The binder covers a patch formed by a helix end and neighboring loops, mixing charged side chains, exposed backbone and hydrophobic spots. The patch belongs to a polymerase beta nucleotidyltransferase domain-containing protein from Candidatus Gottesmanbacteria.

Target sequence: MLDQNTLSILKSVINKHLDDSKYKAFIFGSRTQQTHRKFCDLDVGIMGSTALAASTLLQIKEELSNSDIPYLCDVVDFGAVSNDFREKALSKIISL

The starting 84-residue minibinder: HMKRRFVRKVRKIIEALRIFFREVKKVKAELARLLKRIKKEAPDFPEDQVDKLEEILDDFGEILLKVHEIRLFLKEQVRRVKAQ

In silico complex, binder last:
């Protein structure tokens, strides 16, 4: 489970760059599992009807990398992934 | 004034820890990328060495968490002194 300070930073960065009427952000991958390593990467997904502009995705990645979040963040635009990946990843998520 | 000197000194420590945190985070990312390449391109790399590298990544993760916690604590001490 993520601490409230990390969640606050995540939400702040996401809200700064994303229109919440068009995009949803969520945590997926290893941190949604019952057992995960304490220091595993933080997988952040973004989903909307269209893929994010590459510049927007890069800005989010850079801000999270430069933030006080004590985990490495992996940001994935689900508008740009395969259907197979999307179906598997979205089976277990934590909404932001 | 004694409060201003305290605040100034602690803010210097907070800034030094921010720089340290950022550098450790960069090193951890570089090692993580190296490990990903090893797993992909050298699958016969000794498993015990891969395990050791993963332990080192976890050690860096613990350092980041502890520095984060120290920075939060020091920021709170500055806030409390300024509110007096």
């Amino acid at each position: 489970m993520l601490d409230q300070n990390t969640l606050s930073i995540l939400k702040s960065v996401i809200n700064k760059h994303l229109d919440d009427s068009k995009y949803k952000a969520f945590i997926f991958g290893s941190r949604t599992q019952q057992t995960h390593r304490k220091f595993c990467d933080l997988d952040v997904g973004i989903m909307g009807s269209t893929a994010l502009a590459a510049s927007t995705l890069l800005q989010i990645k850079e801000e999270l990398s430069n933030s006080d979040i004590p985990y490495l963040c992996d940001v994935v635009d689900f508008g740009a992934v395969s259907n197979d990946f999307r179906e598997k990843a979205l089976s277990k998520i934590i909404s932001l | 004034h004694m409060k201003r000197r305290f605040v100034r000194k602690v803010r210097k420590i907070i800034e030094a820890l921010r720089i340290f945190f950022r550098e450790v985070k960069k090193v951890k990312a570089e090692l993580a990328r190296l490990l990903k390449r090893i797993k992909k391109e050298a699958p016969d790399f000794p498993e015990d060495q891969v395990d050791k590298l993963e332990e080192i990544l976890d050690d860096f993760g613990e350092i980041l968490l502890k520095v984060h916690e120290i920075r939060l604590f020091l920021k709170e001490q500055v806030r409390r002194v300024k509110a007096q």

Every structure here is a model, and every binding outcome is computed rather than measured. Each design mutates the best one so far, the incumbent. Mutated residues always belong to the binder, which meets the target with its first and second helices.

## Position 2

Is serine in place of Met2, a first-helix residue with no steady target contact, predicted to be enhancing, neutral or detrimental? Neutral. Serine makes no steady contact either, and the starting design remains the incumbent.

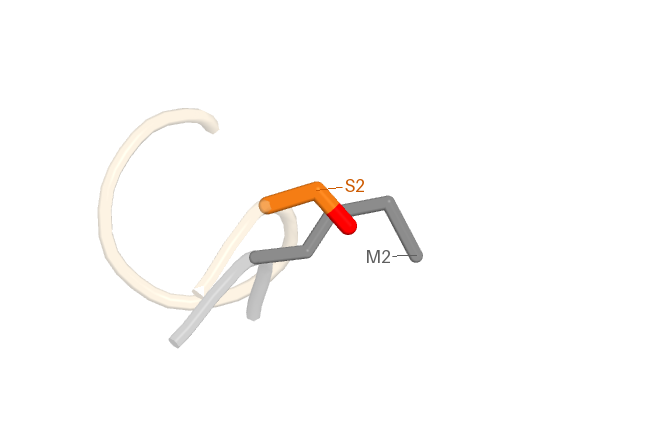
Serine in place of Met2, with no target residue near enough to draw; close-ups show old side chains in gray, new ones in orange and target residues in blue. Each close-up shows one of several predicted models, with close polar atoms joined by dashes; the text goes by what most predictions agree on, which may be fewer bonds.

## Position 21

Phe21, on the first helix, rests against the target's Asp68 and Pro70. What does leucine in its place do to the modeled interaction? It tightens it, and this design becomes the incumbent.

Leucine keeps both contacts, while the binder's Arg18, Lys28 and His68 gain contacts with the target's Asp68, Asp41 and Asp3, respectively. A smaller hydrophobic side chain may let its neighbors settle closer.

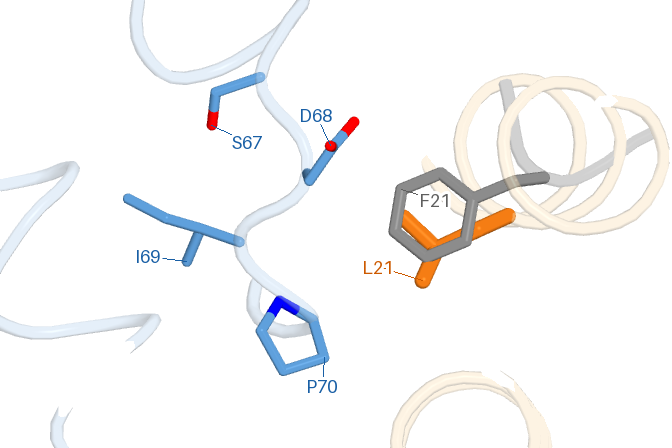
Leucine in place of Phe21, beside the target's Asp68 and Pro70.

## Positions 5, 7 and 21

Leu21 touches the target's Asp68 and Pro70; Arg5 and Val7 have no steady partners there. With isoleucine in place of both Arg5 and Val7, and phenylalanine in place of Leu21, does predicted binding retain, exceed or fall short of the incumbent's? It falls short.

The isoleucines stay off the target, and the Arg18 and Lys28 contacts gained with leucine disappear, suggesting the restored ring is responsible.

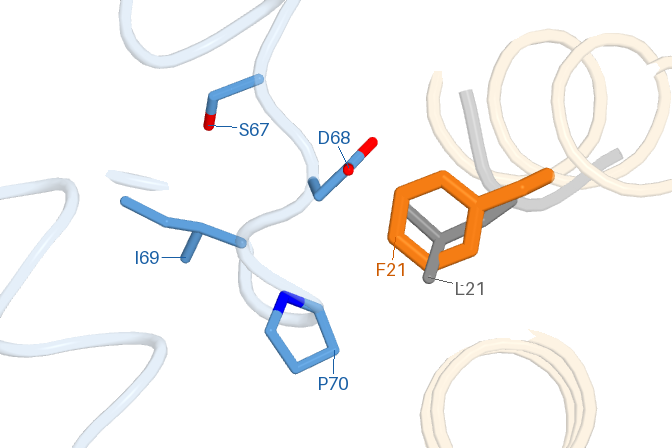
Phenylalanine in place of Leu21, beside the target's Asp68 and Pro70.

## Positions 18, 28 and 58

On the first helix, Arg18 touches the target's Asp68, and Lys28 pairs with its Asp41 and leans on its Leu72. On the second, Asp58 grazes the target's Arg37 and Phe39. How would you classify tyrosine in place of Arg18, with tryptophan in place of both Lys28 and Asp58?

Strongly detrimental, by prediction: no reliable complex emerges. Bulky rings replacing charges could cause crowding as well as cost a salt bridge.

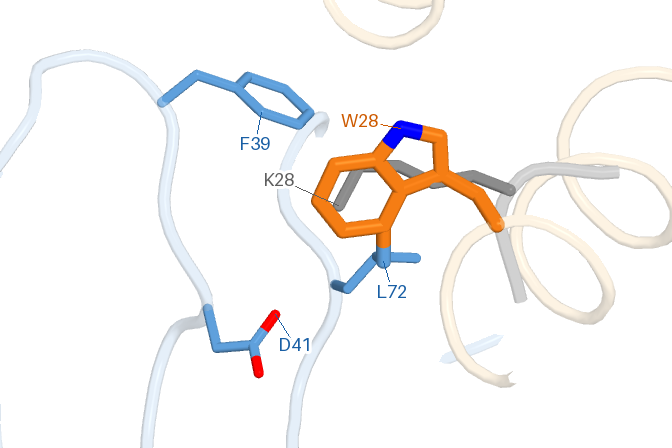
Tryptophan in place of Lys28, near the target's Phe39, Asp41 and Leu72.

## Positions 28, 64 and 65

The second helix's Leu64 and Leu65 both cover the target's Pro70, and Leu65 also touches its Lys38, Phe39 and Tyr71. What happens with threonine in place of Leu64, aspartate in place of Leu65 and alanine in place of Lys28, the partner of the target's Asp41?

The predicted interaction loosens sharply, leaving the binder's placement uncertain. Burying a charge against a hydrophobic patch is probably costly, though any of these mutations could contribute.

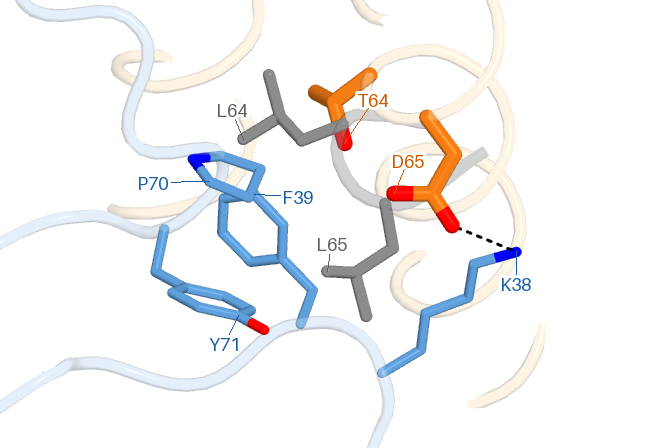
Aspartate in place of Leu65 and threonine in place of Leu64, near the target's Phe39 and Pro70.

## Positions 18, 21 and 25

Lys25, on the first helix, hydrogen-bonds to the target's backbone at Leu64, Ser65, Ser67 and Ile69, while Arg18 and Leu21 touch its Asp68. How does a design with methionine in place of Arg18, phenylalanine in place of Leu21 and tryptophan in place of Lys25 compare?

Its predicted binding falls far short, with no dependable docking. Lysine's ammonium group suits the backbone carbonyls at a helix end, an arrangement tryptophan is unlikely to reproduce.

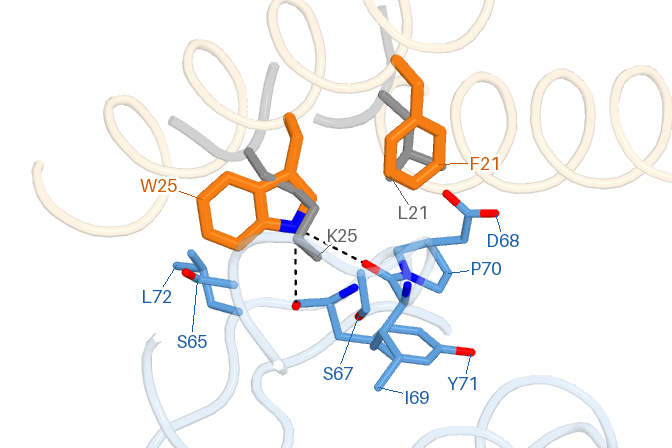
Tryptophan in place of Lys25 and phenylalanine in place of Leu21, along the target's Ser65 and Ser67 through Leu72.

## Positions 22, 28 and 58

The first helix's Arg22 lies against the target's Asn66 and bonds to its backbone; Lys28 pairs with its Asp41, and Asp58 brushes its Arg37. What is the effect of leucine in place of Arg22, isoleucine in place of Lys28 and glutamate in place of Asp58?

Strongly detrimental in the model, which cannot place the binder reliably. Neither hydrophobic side chain can donate a hydrogen bond, which may explain it.

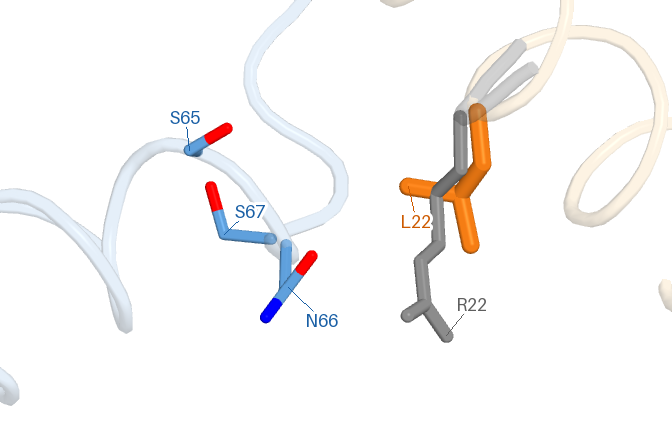
Leucine in place of Arg22, near the target's Ser65, Asn66 and Ser67.

## Positions 21, 25 and 71

Arg71, on the second helix, forms a salt bridge with the target's Asp68, near the loop contacts of Leu21 and Lys25. What do phenylalanine in place of Leu21, arginine in place of Lys25 and tyrosine in place of Arg71 do?

They greatly loosen the predicted interaction, and no convincing arrangement remains. Arginine keeps the charge but may fit lysine's site poorly, and tyrosine cannot form a salt bridge.

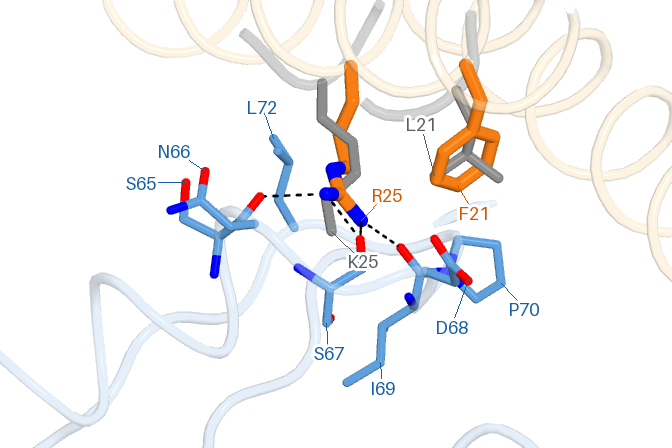
Arginine in place of Lys25 and phenylalanine in place of Leu21, along the target's Ser65 through Pro70.

## Positions 18, 21 and 28

Arg18 and Leu21 touch the target's Asp68, and Lys28 its Asp41. Does a design with methionine in place of Arg18, glutamate in place of Leu21 and arginine in place of Lys28 match the incumbent?

It falls far short in predicted binding, without a trustworthy complex. Glutamate may be repelled by the target's Asp68, though its effect is not isolated.

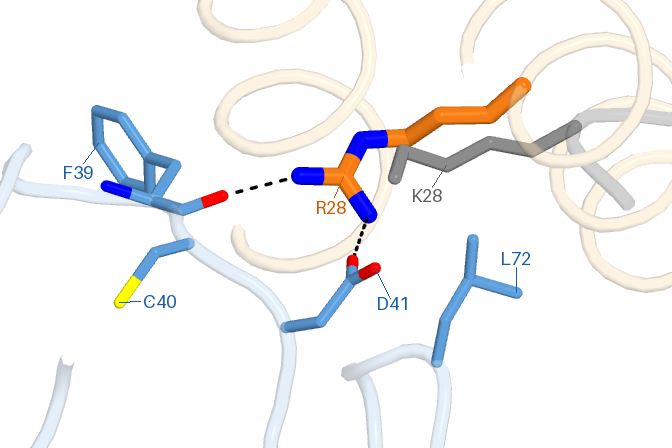
Arginine in place of Lys28, near the target's Phe39, Asp41 and Leu72.

## Position 21

Is tyrosine in place of Leu21, against the target's Asp68 and Pro70, enhancing, neutral or detrimental? The prediction is strongly detrimental, with no settled binding position. Leucine outranks phenylalanine and tyrosine does worst, so room here is probably limited.

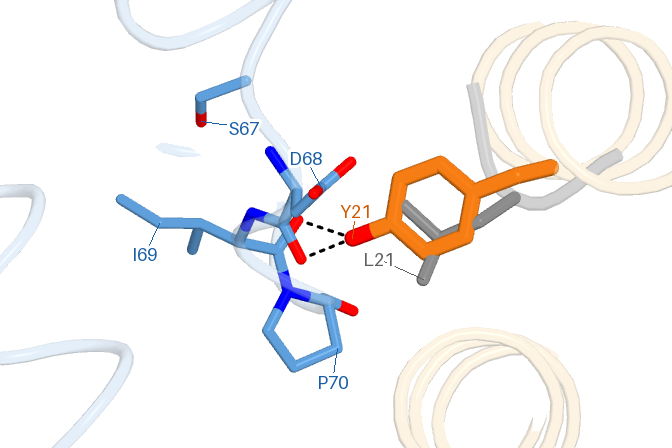
Tyrosine in place of Leu21, beside the target's Asp68 and Pro70.

## Position 42

What does glutamate in place of Ala42, a loop residue with no steady target contact, do to predicted binding? Nothing notable; the interaction holds. Glutamate also stays clear of the target, and the incumbent is unchanged.

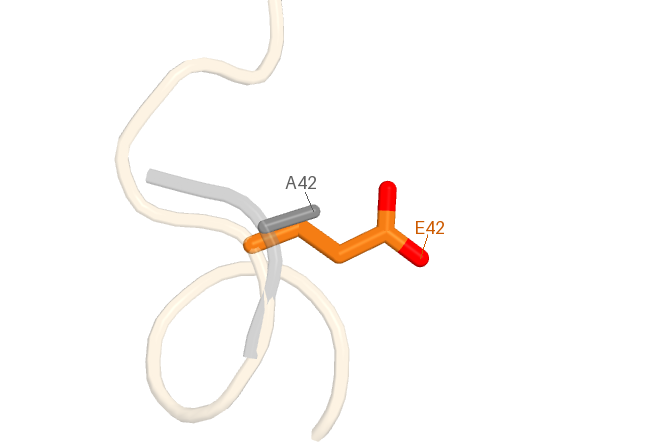
Glutamate in place of Ala42, with no target residue near enough to draw.

## Position 28

Lys28 touches both Asp41 and Leu72 on the target. How does leucine in its place compare? Predicted binding falls far short, and the docking becomes unreliable. Hydrophobic contact alone apparently cannot replace lysine's charged tip.

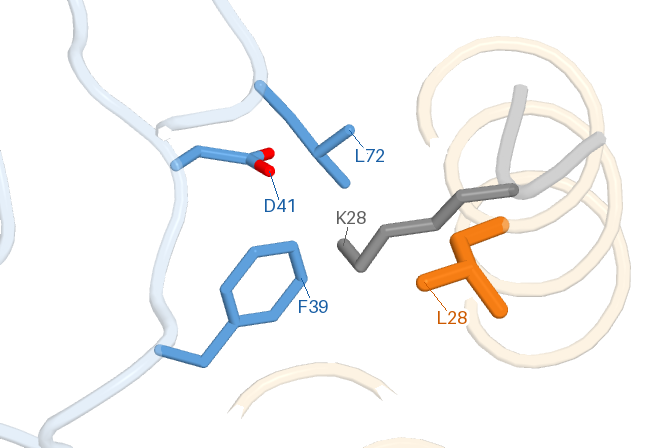
Leucine in place of Lys28, near the target's Phe39, Asp41 and Leu72.

## Position 22

How would you classify asparagine in place of Arg22, which lies against the target's Asn66 and bonds to its backbone? Strongly detrimental to predicted affinity.

The hydrogen bond survives, but the close packing goes, as does Lys25's bond to the target's Leu64. The binder's Lys75 gains a salt bridge to the target's Asp68, evidently not enough. Arginine's length seems to matter.

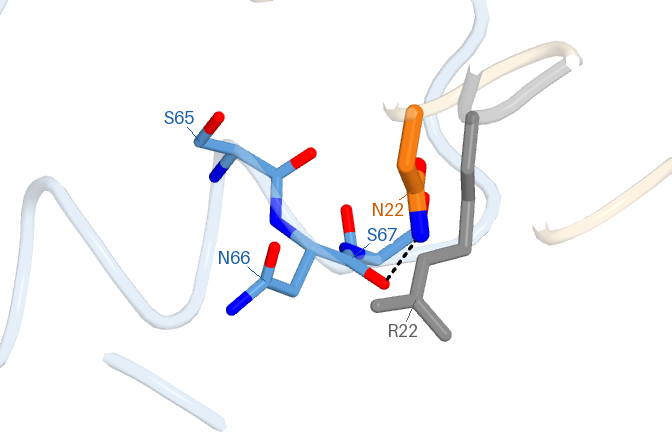
Asparagine in place of Arg22, near the target's Ser65, Asn66 and Ser67.

## Positions 25, 64 and 68

His68, on the second helix, bonds to the target's Asp3 and shares its Pro70 with the binder's Leu64; Lys25 holds the target's backbone. What do histidine in place of Lys25, valine in place of Leu64 and isoleucine in place of His68 do?

They loosen the modeled interaction greatly, leaving no credible complex. Histidine may lack lysine's reach, but the causes cannot be separated here.

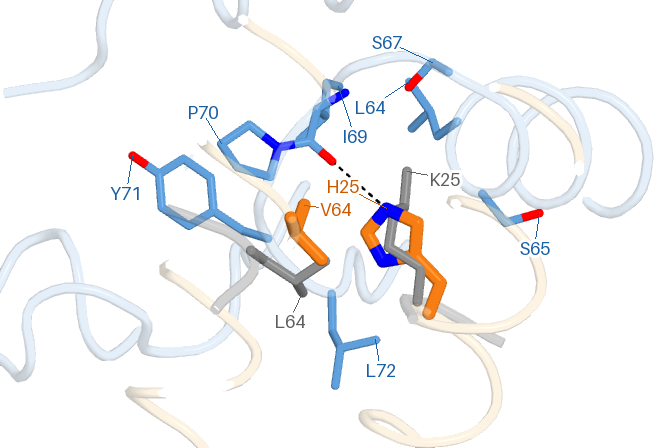
Histidine in place of Lys25 and valine in place of Leu64, near the target's Ser65, Ser67, Ile69 and Pro70.

## Position 28

Does serine in place of Lys28, which contacts the target's Asp41 and Leu72, retain, exceed or fall short of the incumbent's predicted binding? It falls far short.

Serine still touches the target's Leu72, but the salt bridge is gone and the binder's Ala29 loses contact. Together with the leucine result, this suggests a need for both length and charge.

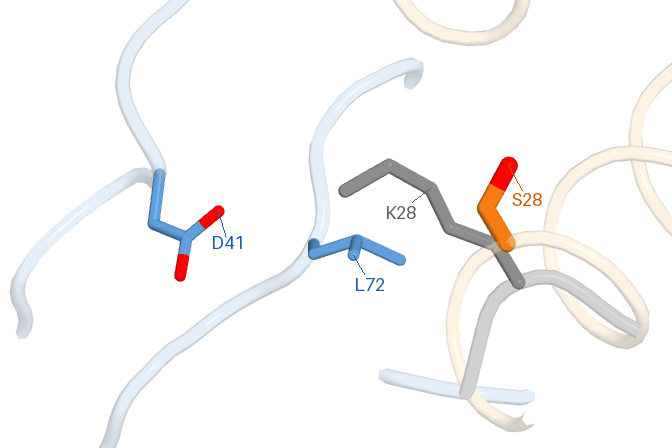
Serine in place of Lys28, near the target's Asp41 and Leu72.

## Positions 5, 11 and 21

Arg5 and Arg11 have no steady target contacts, while Leu21 meets the target's Asp68 and Pro70. What is the predicted effect of lysine in place of Arg5, asparagine in place of Arg11 and phenylalanine in place of Leu21?

Detrimental. Arg18 loses the target's Asp68 and His68 loses its Asp3. Phenylalanine, the only mutation at the interface, is again the likely cause.

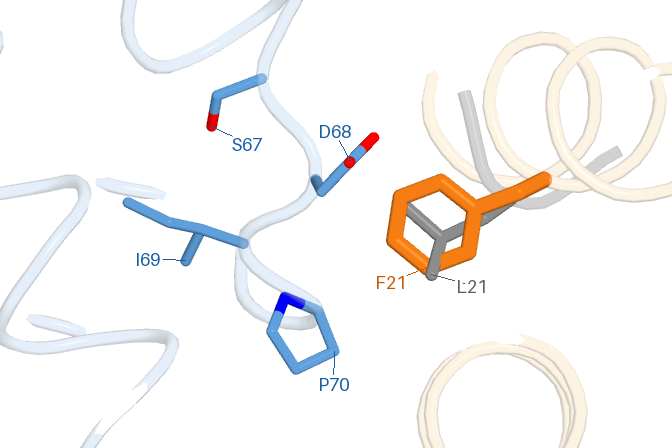
Phenylalanine in place of Leu21, beside the target's Ser67 through Pro70.

## Positions 23, 55 and 68

Glu23 on the first helix and Glu55 on the second lack steady target contacts; His68 touches the target's Asp3 and Pro70. What do alanine in place of Glu23, aspartate in place of Glu55 and isoleucine in place of His68 do?

They tighten the predicted interaction greatly, giving a new incumbent. Ile68 nestles against the target's Asp68, Ile69 and Pro70, and Asp55 and neighboring Glu54 pair with its Arg37. Ala23 stays off the target. Arg18 shifts to the target's Asn66, and Arg22 gains a salt bridge to its Glu62. Better hydrophobic cover and charge pairing may both help, but no single mutation can take the credit.

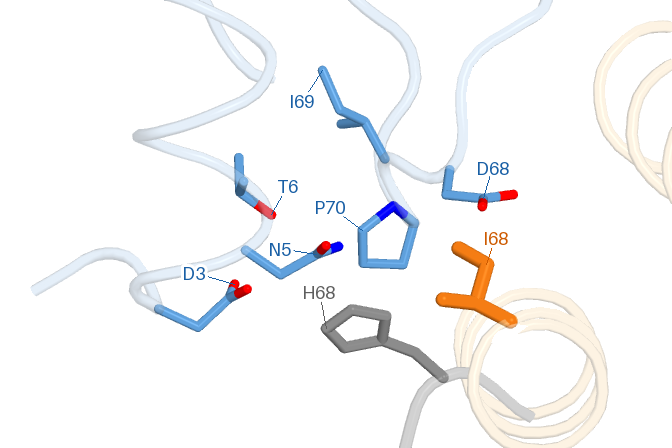
Isoleucine in place of His68, near the target's Asp3, Asp68, Ile69 and Pro70.

## Position 18

Arg18 now hydrogen-bonds to the target's Asn66. How does threonine in its place compare? It falls far short in predicted binding.

Threonine makes no steady contact, presumably because it is too short. Arg22 also loses its salt bridge, and Ile68 loses the target's Ile69.

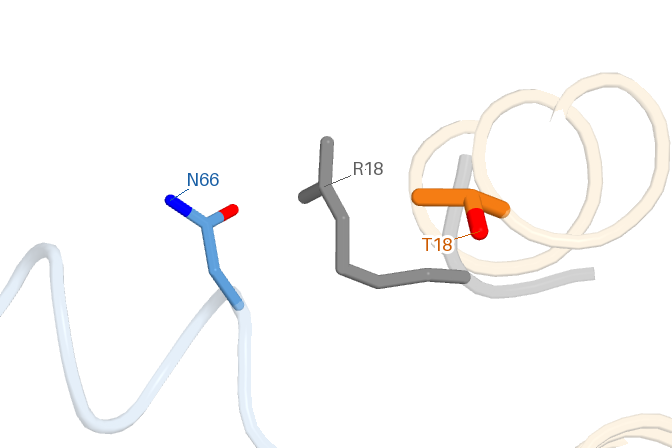
Threonine in place of Arg18, near the target's Asn66.

## What the target wants

The best design carries leucine in place of Phe21, alanine in place of Glu23, aspartate in place of Glu55 and isoleucine in place of His68. It is predicted to bind far better than the start, with a confidently modeled interface.

Its sequence: HMKRRFVRKVRKIIEALRIFLRAVKKVKAELARLLKRIKKEAPDFPEDQVDKLEDILDDFGEILLKVIEIRLFLKEQVRRVKAQ

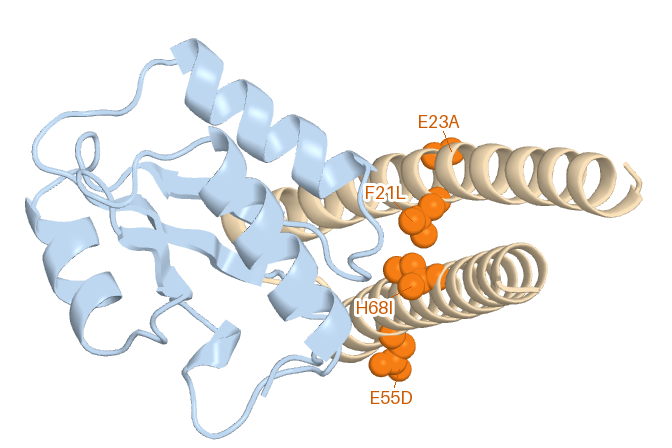
The final complex, with the target pale blue, the binder pale orange and side chains that differ from the start as orange spheres.

On the first helix, the predictions favor long, positive side chains: Arg18 and Arg22 at the target's Asn66, Lys25 at its backbone around Ser65 to Ile69, and Lys28, which ends up bonding to the backbone of its Phe39. Position 21 does best with compact leucine, although that residue makes no steady target contact in the final model.

On the second helix, they favor hydrophobic Leu64, Leu65 and Ile68 over the target's Pro70, flanked by complementary charges. The binder's Glu54, Asp55 and Asp58 face the target's Arg37, the binder's Glu62 meets the target's Lys38, and Arg71 and Lys75 pair with the target's Asp68.

The predictions argue against aromatic rings at binder position 21 and short or uncharged side chains at 18, 22 and 28. Replacing Lys25 or the leucines over the target's Pro70 also looks risky, though those mutations were only tried in combination.